# Shaping a minibinder for a PPC domain protein

The target is a PPC domain-containing DNA-binding protein from Galactobacillus timonensis: MIYRTMGDTVVVRLQPGEEILDSIKAIAAKEHITAGYINGLGASDDFDVCVYDLKEKKYFPVHVGVQSEITSLFGIVSTKDGSPFLHVHMQAMTRDGTAAGGHLQRCVINATAEIVIHVLPGEIGRMVDPATGLTVVDL

The starting design is a 75-residue minibinder: GEEAFFEAKAAEFGAEFDRAMRDGDFAPLSPEGYQEFKESYVARKIQSAFKKELGLDVPLEELERFAKAFFDARQ

Here is the predicted structure of the unmutated complex.
Amino acid sequence: MIYRTMGDTVVVRLQPGEEILDSIKAIAAKEHITAGYINGLGASDDFDVCVYDLKEKKYFPVHVGVQSEITSLFGIVSTKDGSPFLHVHMQAMTRDGTAAGGHLQRCVINATAEIVIHVLPGEIGRMVDPATGLTVVDL
Amino acid sequence: GEEAFFEAKAAEFGAEFDRAMRDGDFAPLSPEGYQEFKESYVARKIQSAFKKELGLDVPLEELERFAKAFFDARQ
């Protein structure tokens, strides 16, 4: 990946074969980002998202193995146990106009991705919400 | 053969799944829930791989059964 810092912002370009979450984690670790917001777009033919069902306490995965346009990529950079912790959702559109999206598990770029990390001052930690069992921002 | 293809992909995607769960933002799961999520994840990726690499349309339900057998045997 290629990136540069521009004030409170990191502008990132991912290359074919690079995975979104691994790449953002590496940047967050190297640049010591402990609080931030992610927005981006790109293209992939290999991504996995899921949806959590609160009643059944189960994840429902979706895999897309065809060329797709990433139309929404949003996330929060935070910390958990001293390490970067990402919460990212993604939506993409296939050639036929079908949409797939959810909680991002893995997305491998096959053309390009363009991502902006907005760095916030300080640190955002994570905690388990006893009402849902989910790991949420600790504010 | 097709069996060897399945087994190679199941090992690869299973390891990929375990790393994603360890490193990612997921609710705690029981051992049974974890295995069910893993089987579903792996089966879907293998279905795509069968289509892309071998041109085969294999039913998801069949691949889910094979993924369960594969991971059960390696506990």

The site lies mostly on the target's strands. One part offers the rings of Tyr52, Tyr59, Phe85, His87 and His103, while another runs past Pro61 and His63 to the charged Asp45, Asp46, Asp48 and Arg106. The binder covers this surface with its first two helices and the loop between them.

Every structure and every effect on binding described here is a computational judgment, not a measurement. Each variant is built on, and compared with, the best design so far, called the reference.

## The loop and the ring-rich surface

D25N+F37Q in the binder gives a design predicted to bind far more poorly than the reference. Binder Asp25 ordinarily lies against target Phe85, His87 and His103, hydrogen bonding to His87 and, through its backbone, to His103. Binder Phe37 rests on target Cys50, Tyr59, Pro61 and Gln105. With a charge and an aromatic ring both replaced by amides, the binder cannot be placed reliably, and neither change can be blamed alone.

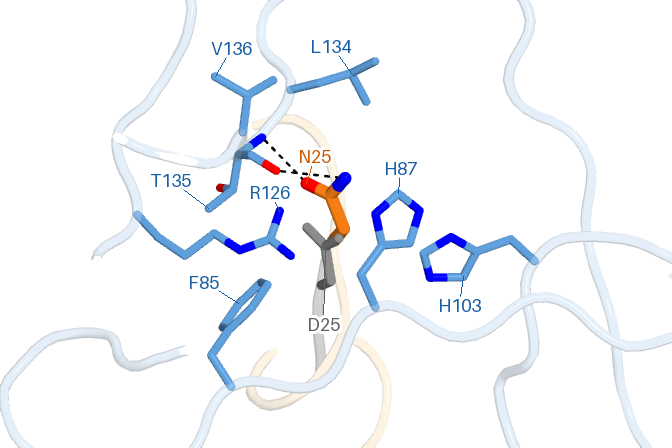
D25N beside target Phe85, His87 and His103, with the old side chain gray, the new one orange and target residues blue. The close-ups each come from a single predicted structure, whose polar contacts are dashed; the text counts only contacts that most of the models share.

The L29G variant's predicted affinity sinks far below that of the reference. Binder Leu29 leans on target Tyr59, and with glycine there no dependable complex emerges. Glycine removes the side chain and frees the backbone, so lost packing and a floppier loop may both contribute.

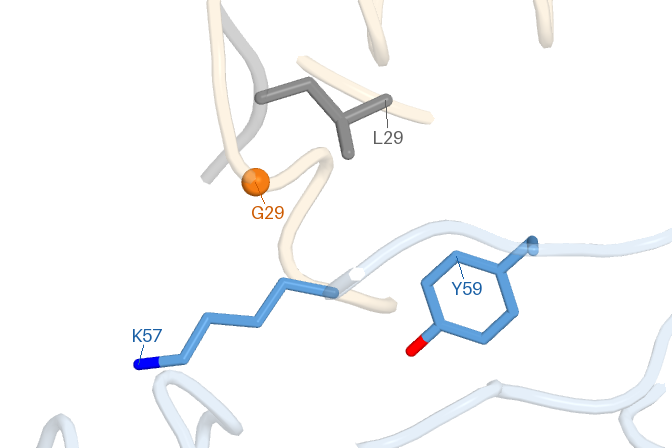
L29G near target Lys57 and Tyr59.

After A27I+K52Y, the binder is expected to hold the target far more loosely than the reference does. Binder Ala27 tucks against target Tyr52 and Tyr59, with a backbone hydrogen bond to the latter. Binder Lys52 forms a salt bridge with target Asp45 and hydrogen bonds to the backbone of Asp45 and Gly65. Isoleucine may crowd the rings, and tyrosine cannot supply the positive charge, but the variant's placement is too uncertain to confirm either explanation.

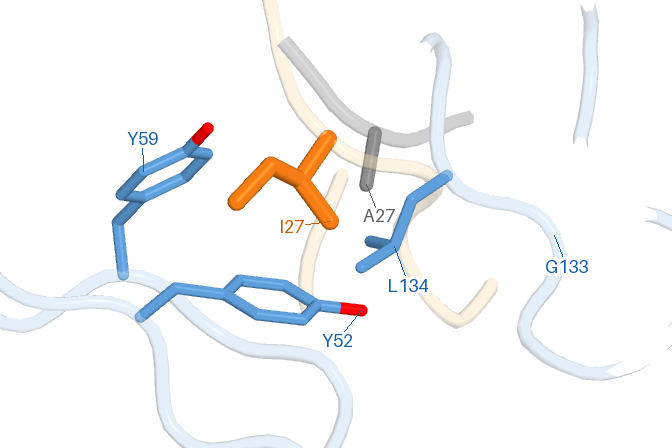
A27I among target Tyr52, Tyr59, Gly133 and Leu134.

The binder is next modified through F37R, and its predicted affinity falls steeply. Binder Phe37 reaches from the second helix to the largely nonpolar patch of target Cys50, Tyr59 and Pro61, whereas the arginine variant finds no convincing position. Because this change comes alone, it suggests that the patch prefers a hydrophobic ring to a flexible, charged side chain.

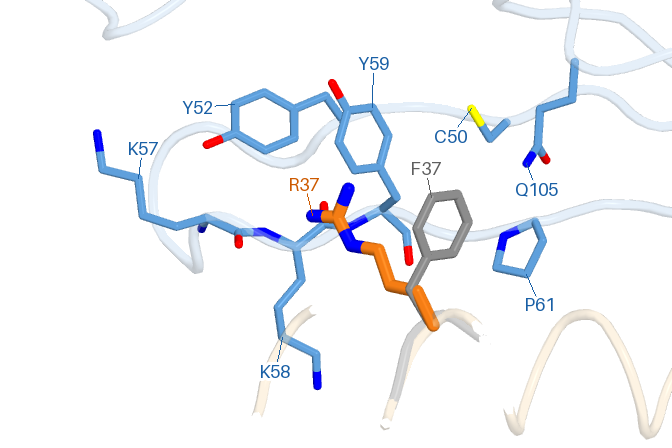
F37R, laid onto the reference pose, with target Cys50, Tyr59, Pro61 and Gln105.

## The helices and the rim of the site

R44Q in the binder yields a predicted improvement in binding over the reference. Binder Arg44 lies against target Pro61 and hydrogen bonds to its backbone, while Gln44 bonds to the backbone of both Pro61 and His63. An amide can donate and accept hydrogen bonds, which probably suits this exposed stretch of strand. R44Q is carried forward.

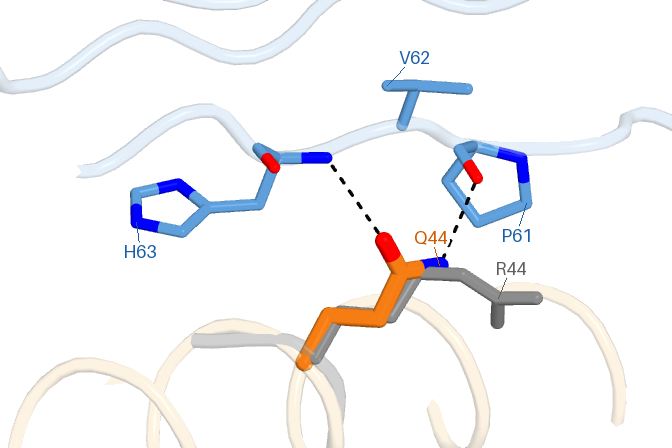
R44Q alongside target Pro61, Val62 and His63.

The F66A variant's computed affinity rises above that of the new reference. Position 66 lies in the binder's third helix, where neither phenylalanine nor alanine keeps contact with the target. Elsewhere, binder Asp25 stops packing against target His87. The contacts do not explain the gain, but F66A joins R44Q in the reference.

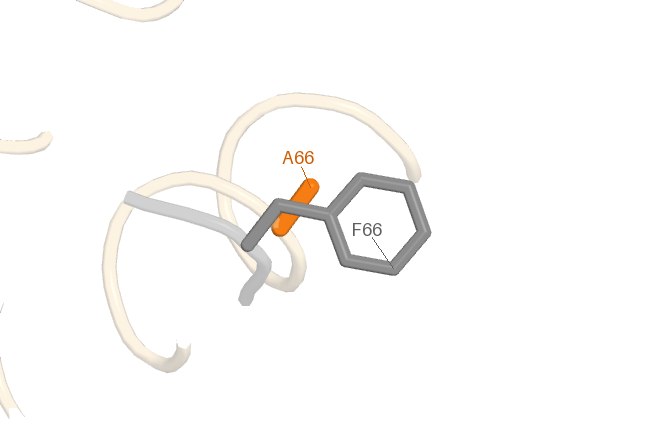
F66A, with no target residue near enough to be drawn.

After D23E, the binder is predicted to hold on about as tightly as the reference does. Binder residue 23, in the first helix, hydrogen bonds to target Lys25 through its backbone, which either acid can do. The longer glutamate approaches the like charge of target Asp22, while binder Asp25 regains its packing against target His87. These shifts appear to be minor or to cancel, and the binder keeps Asp23.

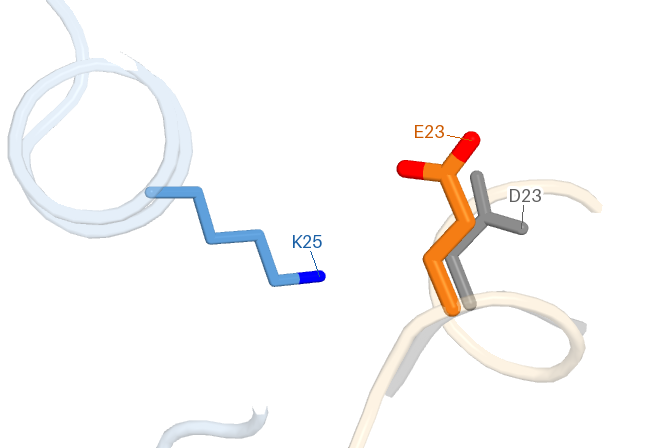
D23E next to target Lys25.

## The loop and the face of the second helix

With L29R+K45S, the binder's predicted affinity drops sharply. In the reference, binder Leu29 touches target Tyr59, and binder Lys45 forms salt bridges with target Asp46 and Asp48 while lying against His63. The variant has no trustworthy bound arrangement. It adds a charge at a nonpolar contact and removes one from an acidic neighborhood, and either could be costly.

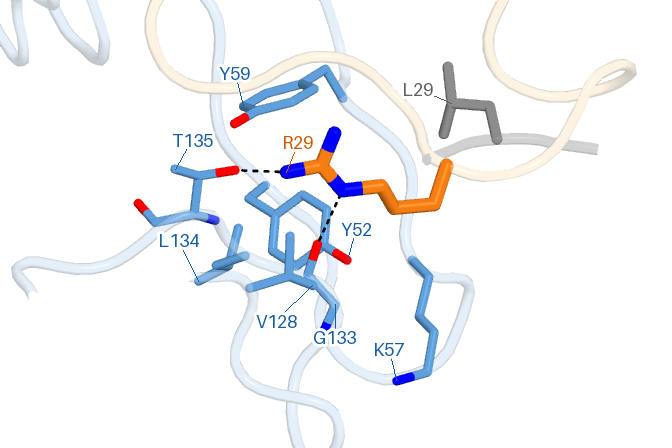
L29R near target Tyr52, Lys57, Tyr59 and Leu134.

L29F+F37E in the binder makes for much weaker predicted binding than the reference. Binder Leu29 and Phe37 both bear on target Tyr59, and once they are replaced the complex cannot be modelled with confidence. Burying glutamate on a nonpolar patch is a plausible liability, consistent with F37R, though the bulkier ring at position 29 may also matter.

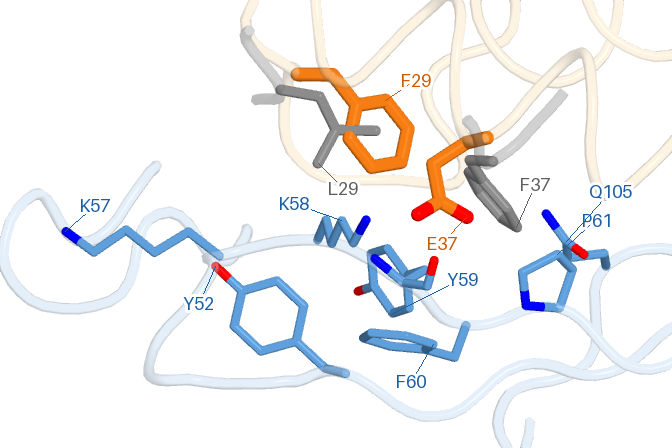
L29F+F37E with target Tyr52, Tyr59, Pro61 and Gln105.

The Y41Q variant's affinity is computed to sink well below that of the reference. Binder Tyr41, one helical turn from Phe37, spreads across target Asp48, Pro61 and Gln105. Glutamine leaves the binder's placement unresolved. It can still form hydrogen bonds, so the large loss probably reflects the missing broad, rigid ring.

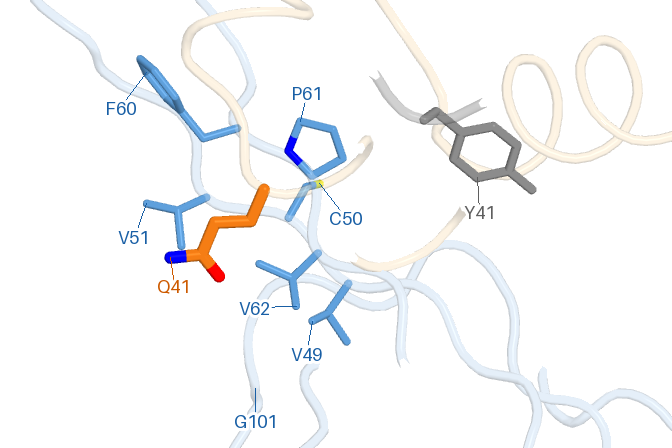
Y41Q, laid onto the reference pose, with target Cys50, Phe60, Pro61 and Val62.

## The helical body and the strand around target His63

After F50L+A66R, the binder is expected to grip the target about as firmly as the reference does. These positions, in the binder's second and third helices, make no lasting target contact before or after. Binder Asp25 picks up packing against target His87, while binder Tyr41 loses its contact with target Pro61. The pair seems tolerated but offers no advantage, so the binder retains Phe50 and Ala66.

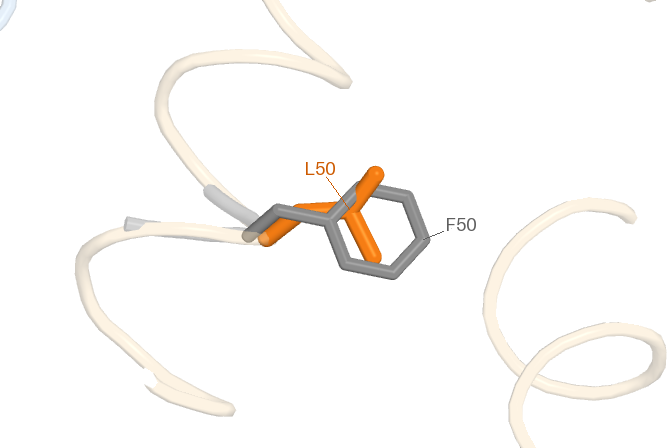
F50L, with no target residue within drawing range.

When the binder is modified through Q44I, its predicted affinity falls. Binder Ile44 lies against target Pro61, Val62 and His63, but its side chain cannot make glutamine's hydrogen bonds to their backbone. Binder Arg19 gains a salt bridge to target Asp22, and binder Tyr41 trades contact with target Pro61 for a hydrogen bond to Asp48. Binder Lys52 loses part of its hold on target Asp45 and Gly65. On balance, nonpolar packing seems a poor substitute for polar pairing with the strand, and Gln44 stays.

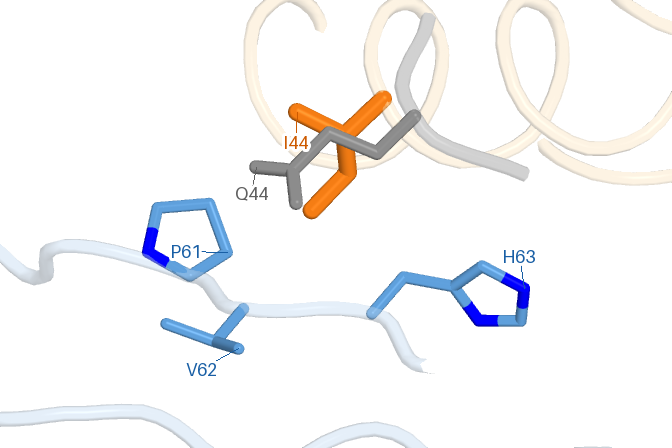
Q44I alongside target Pro61, Val62 and His63.

K45R in the binder is predicted to bind better than the reference. Binder Lys45 forms salt bridges with target Asp46 and Asp48; in this model Arg45 makes neither, instead lying against target Asp48, His63 and, despite the like charge, Arg106. Binder Asp25 and Gln44 gain packing against target His87 and His63, respectively. Binder Glu16 sheds both its closeness to the like-charged target Asp48 and its packing against Arg106, and binder Asp23 loses its bond to target Lys25. Arginine's broad, flat end may simply fit this surface better. K45R enters the reference.

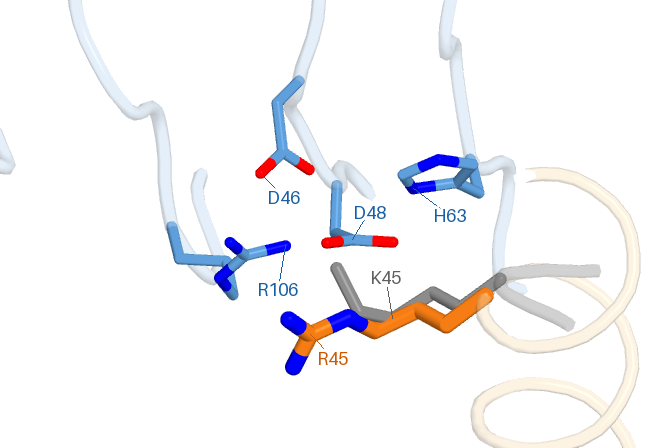
K45R among target Asp46, Asp48, His63 and Arg106.

## The loop and its flanking helices

The L29W variant's modelled affinity lands far below that of the reference. Where binder Leu29 sits against target Tyr59, tryptophan only grazes Lys57 and Tyr59. The loop's other contacts shift too: binder Ala27 swaps its packing from target Tyr59 to Leu134, and binder Pro28 gains a backbone hydrogen bond to target Tyr52. Binder Asp25 exchanges its packing and backbone bond with target His103 for a side-chain bond. The large ring probably unseats the loop, and Leu29 is retained.

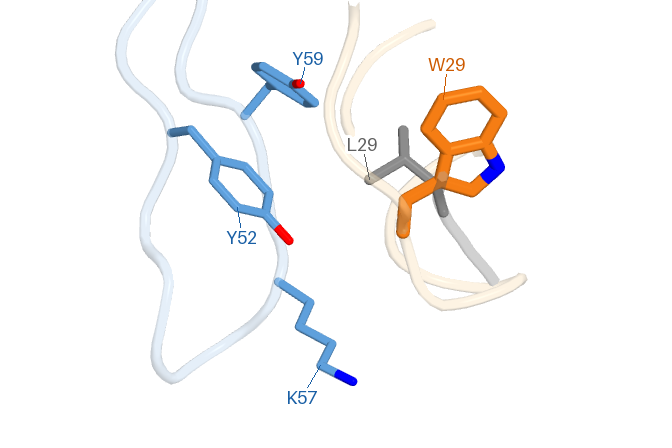
L29W near target Tyr52, Lys57 and Tyr59.

After E36R+Q44M, the binder is predicted to hold on more loosely than the reference does. Reversing the charge of binder Glu36, in the second helix, removes its salt bridge with target Lys58 and puts no steady contact in its place. Binder Met44 covers target Pro61, Val62 and His63 without the backbone hydrogen bonds, and binder Arg45 loses its packing against target Asp48. The result echoes Q44I, although either change could be responsible, and neither is kept.

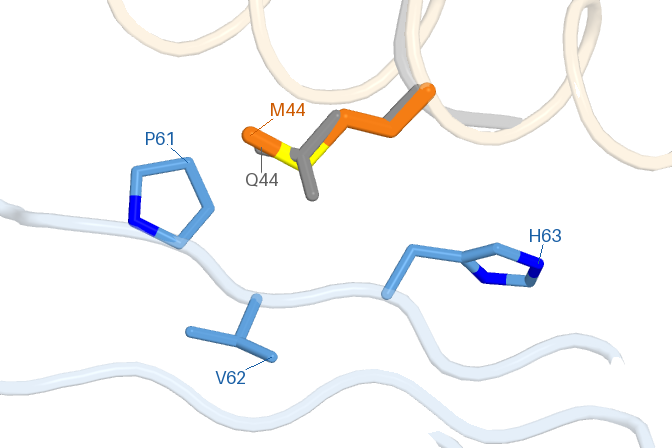
Q44M alongside target Pro61, Val62 and His63.

The binder is modified through A20I+F26Y, and its computed affinity rises. In the first helix, binder Ala20 has no stable target contact, whereas Ile20 reaches target Arg106, whose long side chain offers some nonpolar surface. In the loop, binder Tyr26 preserves phenylalanine's contacts with target Tyr59, His103 and Gln105. Binder Arg19 and Asp23 recover their links to target Asp22 and Lys25, respectively, while binder Arg45 stops packing against target Asp48 but pairs with its charge. A better seated first helix is a plausible reason, though the credit belongs to the pair. Both changes are kept.

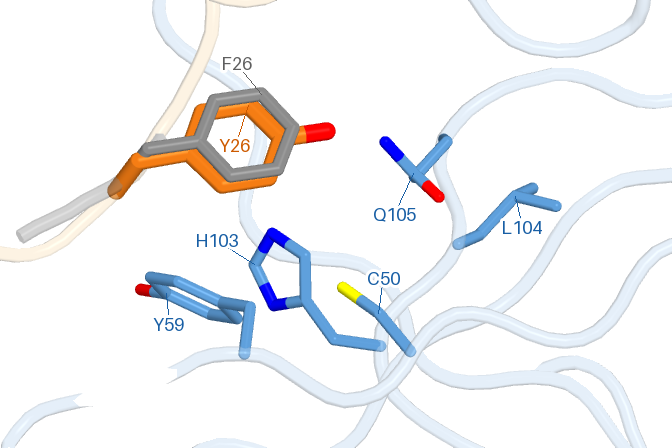
F26Y with target Tyr59, His103 and Gln105.

## The whole interface

The best design carries A20I+F26Y+R44Q+K45R+F66A. Its interface is modelled with confidence, and it is predicted to bind far better than the start.

Its sequence is: GEEAFFEAKAAEFGAEFDRIMRDGDYAPLSPEGYQEFKESYVAQRIQSAFKKELGLDVPLEELERAAKAFFDARQ

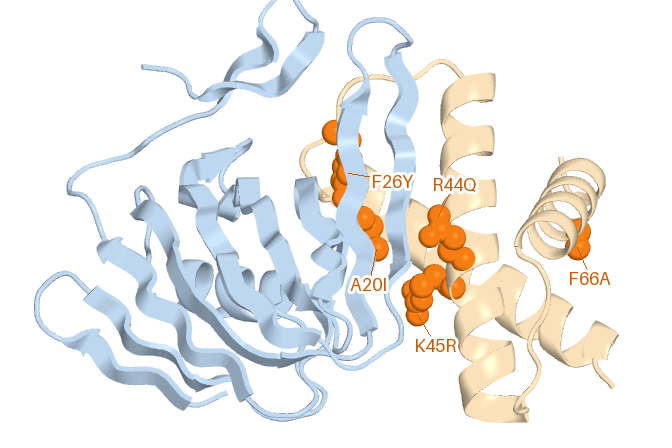
The whole final complex, with the target pale blue, the binder pale orange and side chains that differ from the start as orange spheres.

The predictions favor a closely fitted nonpolar center around target Tyr59, Pro61 and Gln105, carried by binder Leu29, Phe37 and Tyr41. Position 29 does best with a medium-sized hydrophobic side chain, since both glycine and tryptophan are costly. Positions 37 and 41 favor their aromatic rings over the polar or charged replacements tried.

Beside that center, the predictions favor glutamine at binder position 44, where it hydrogen bonds to the target's backbone, over a nonpolar residue. At position 45, next to target Asp48 and His63, they prefer arginine to lysine. Binder Ile20 and Tyr26 are supported as a pair, and Ala66 helps for reasons the contacts do not show.

Binder Asp25, Ala27, Glu36 and Lys52 are sensible to keep, though none is tested alone. Above all, the predictions argue against drastically resizing binder Leu29 or giving up the rings of Phe37 and Tyr41.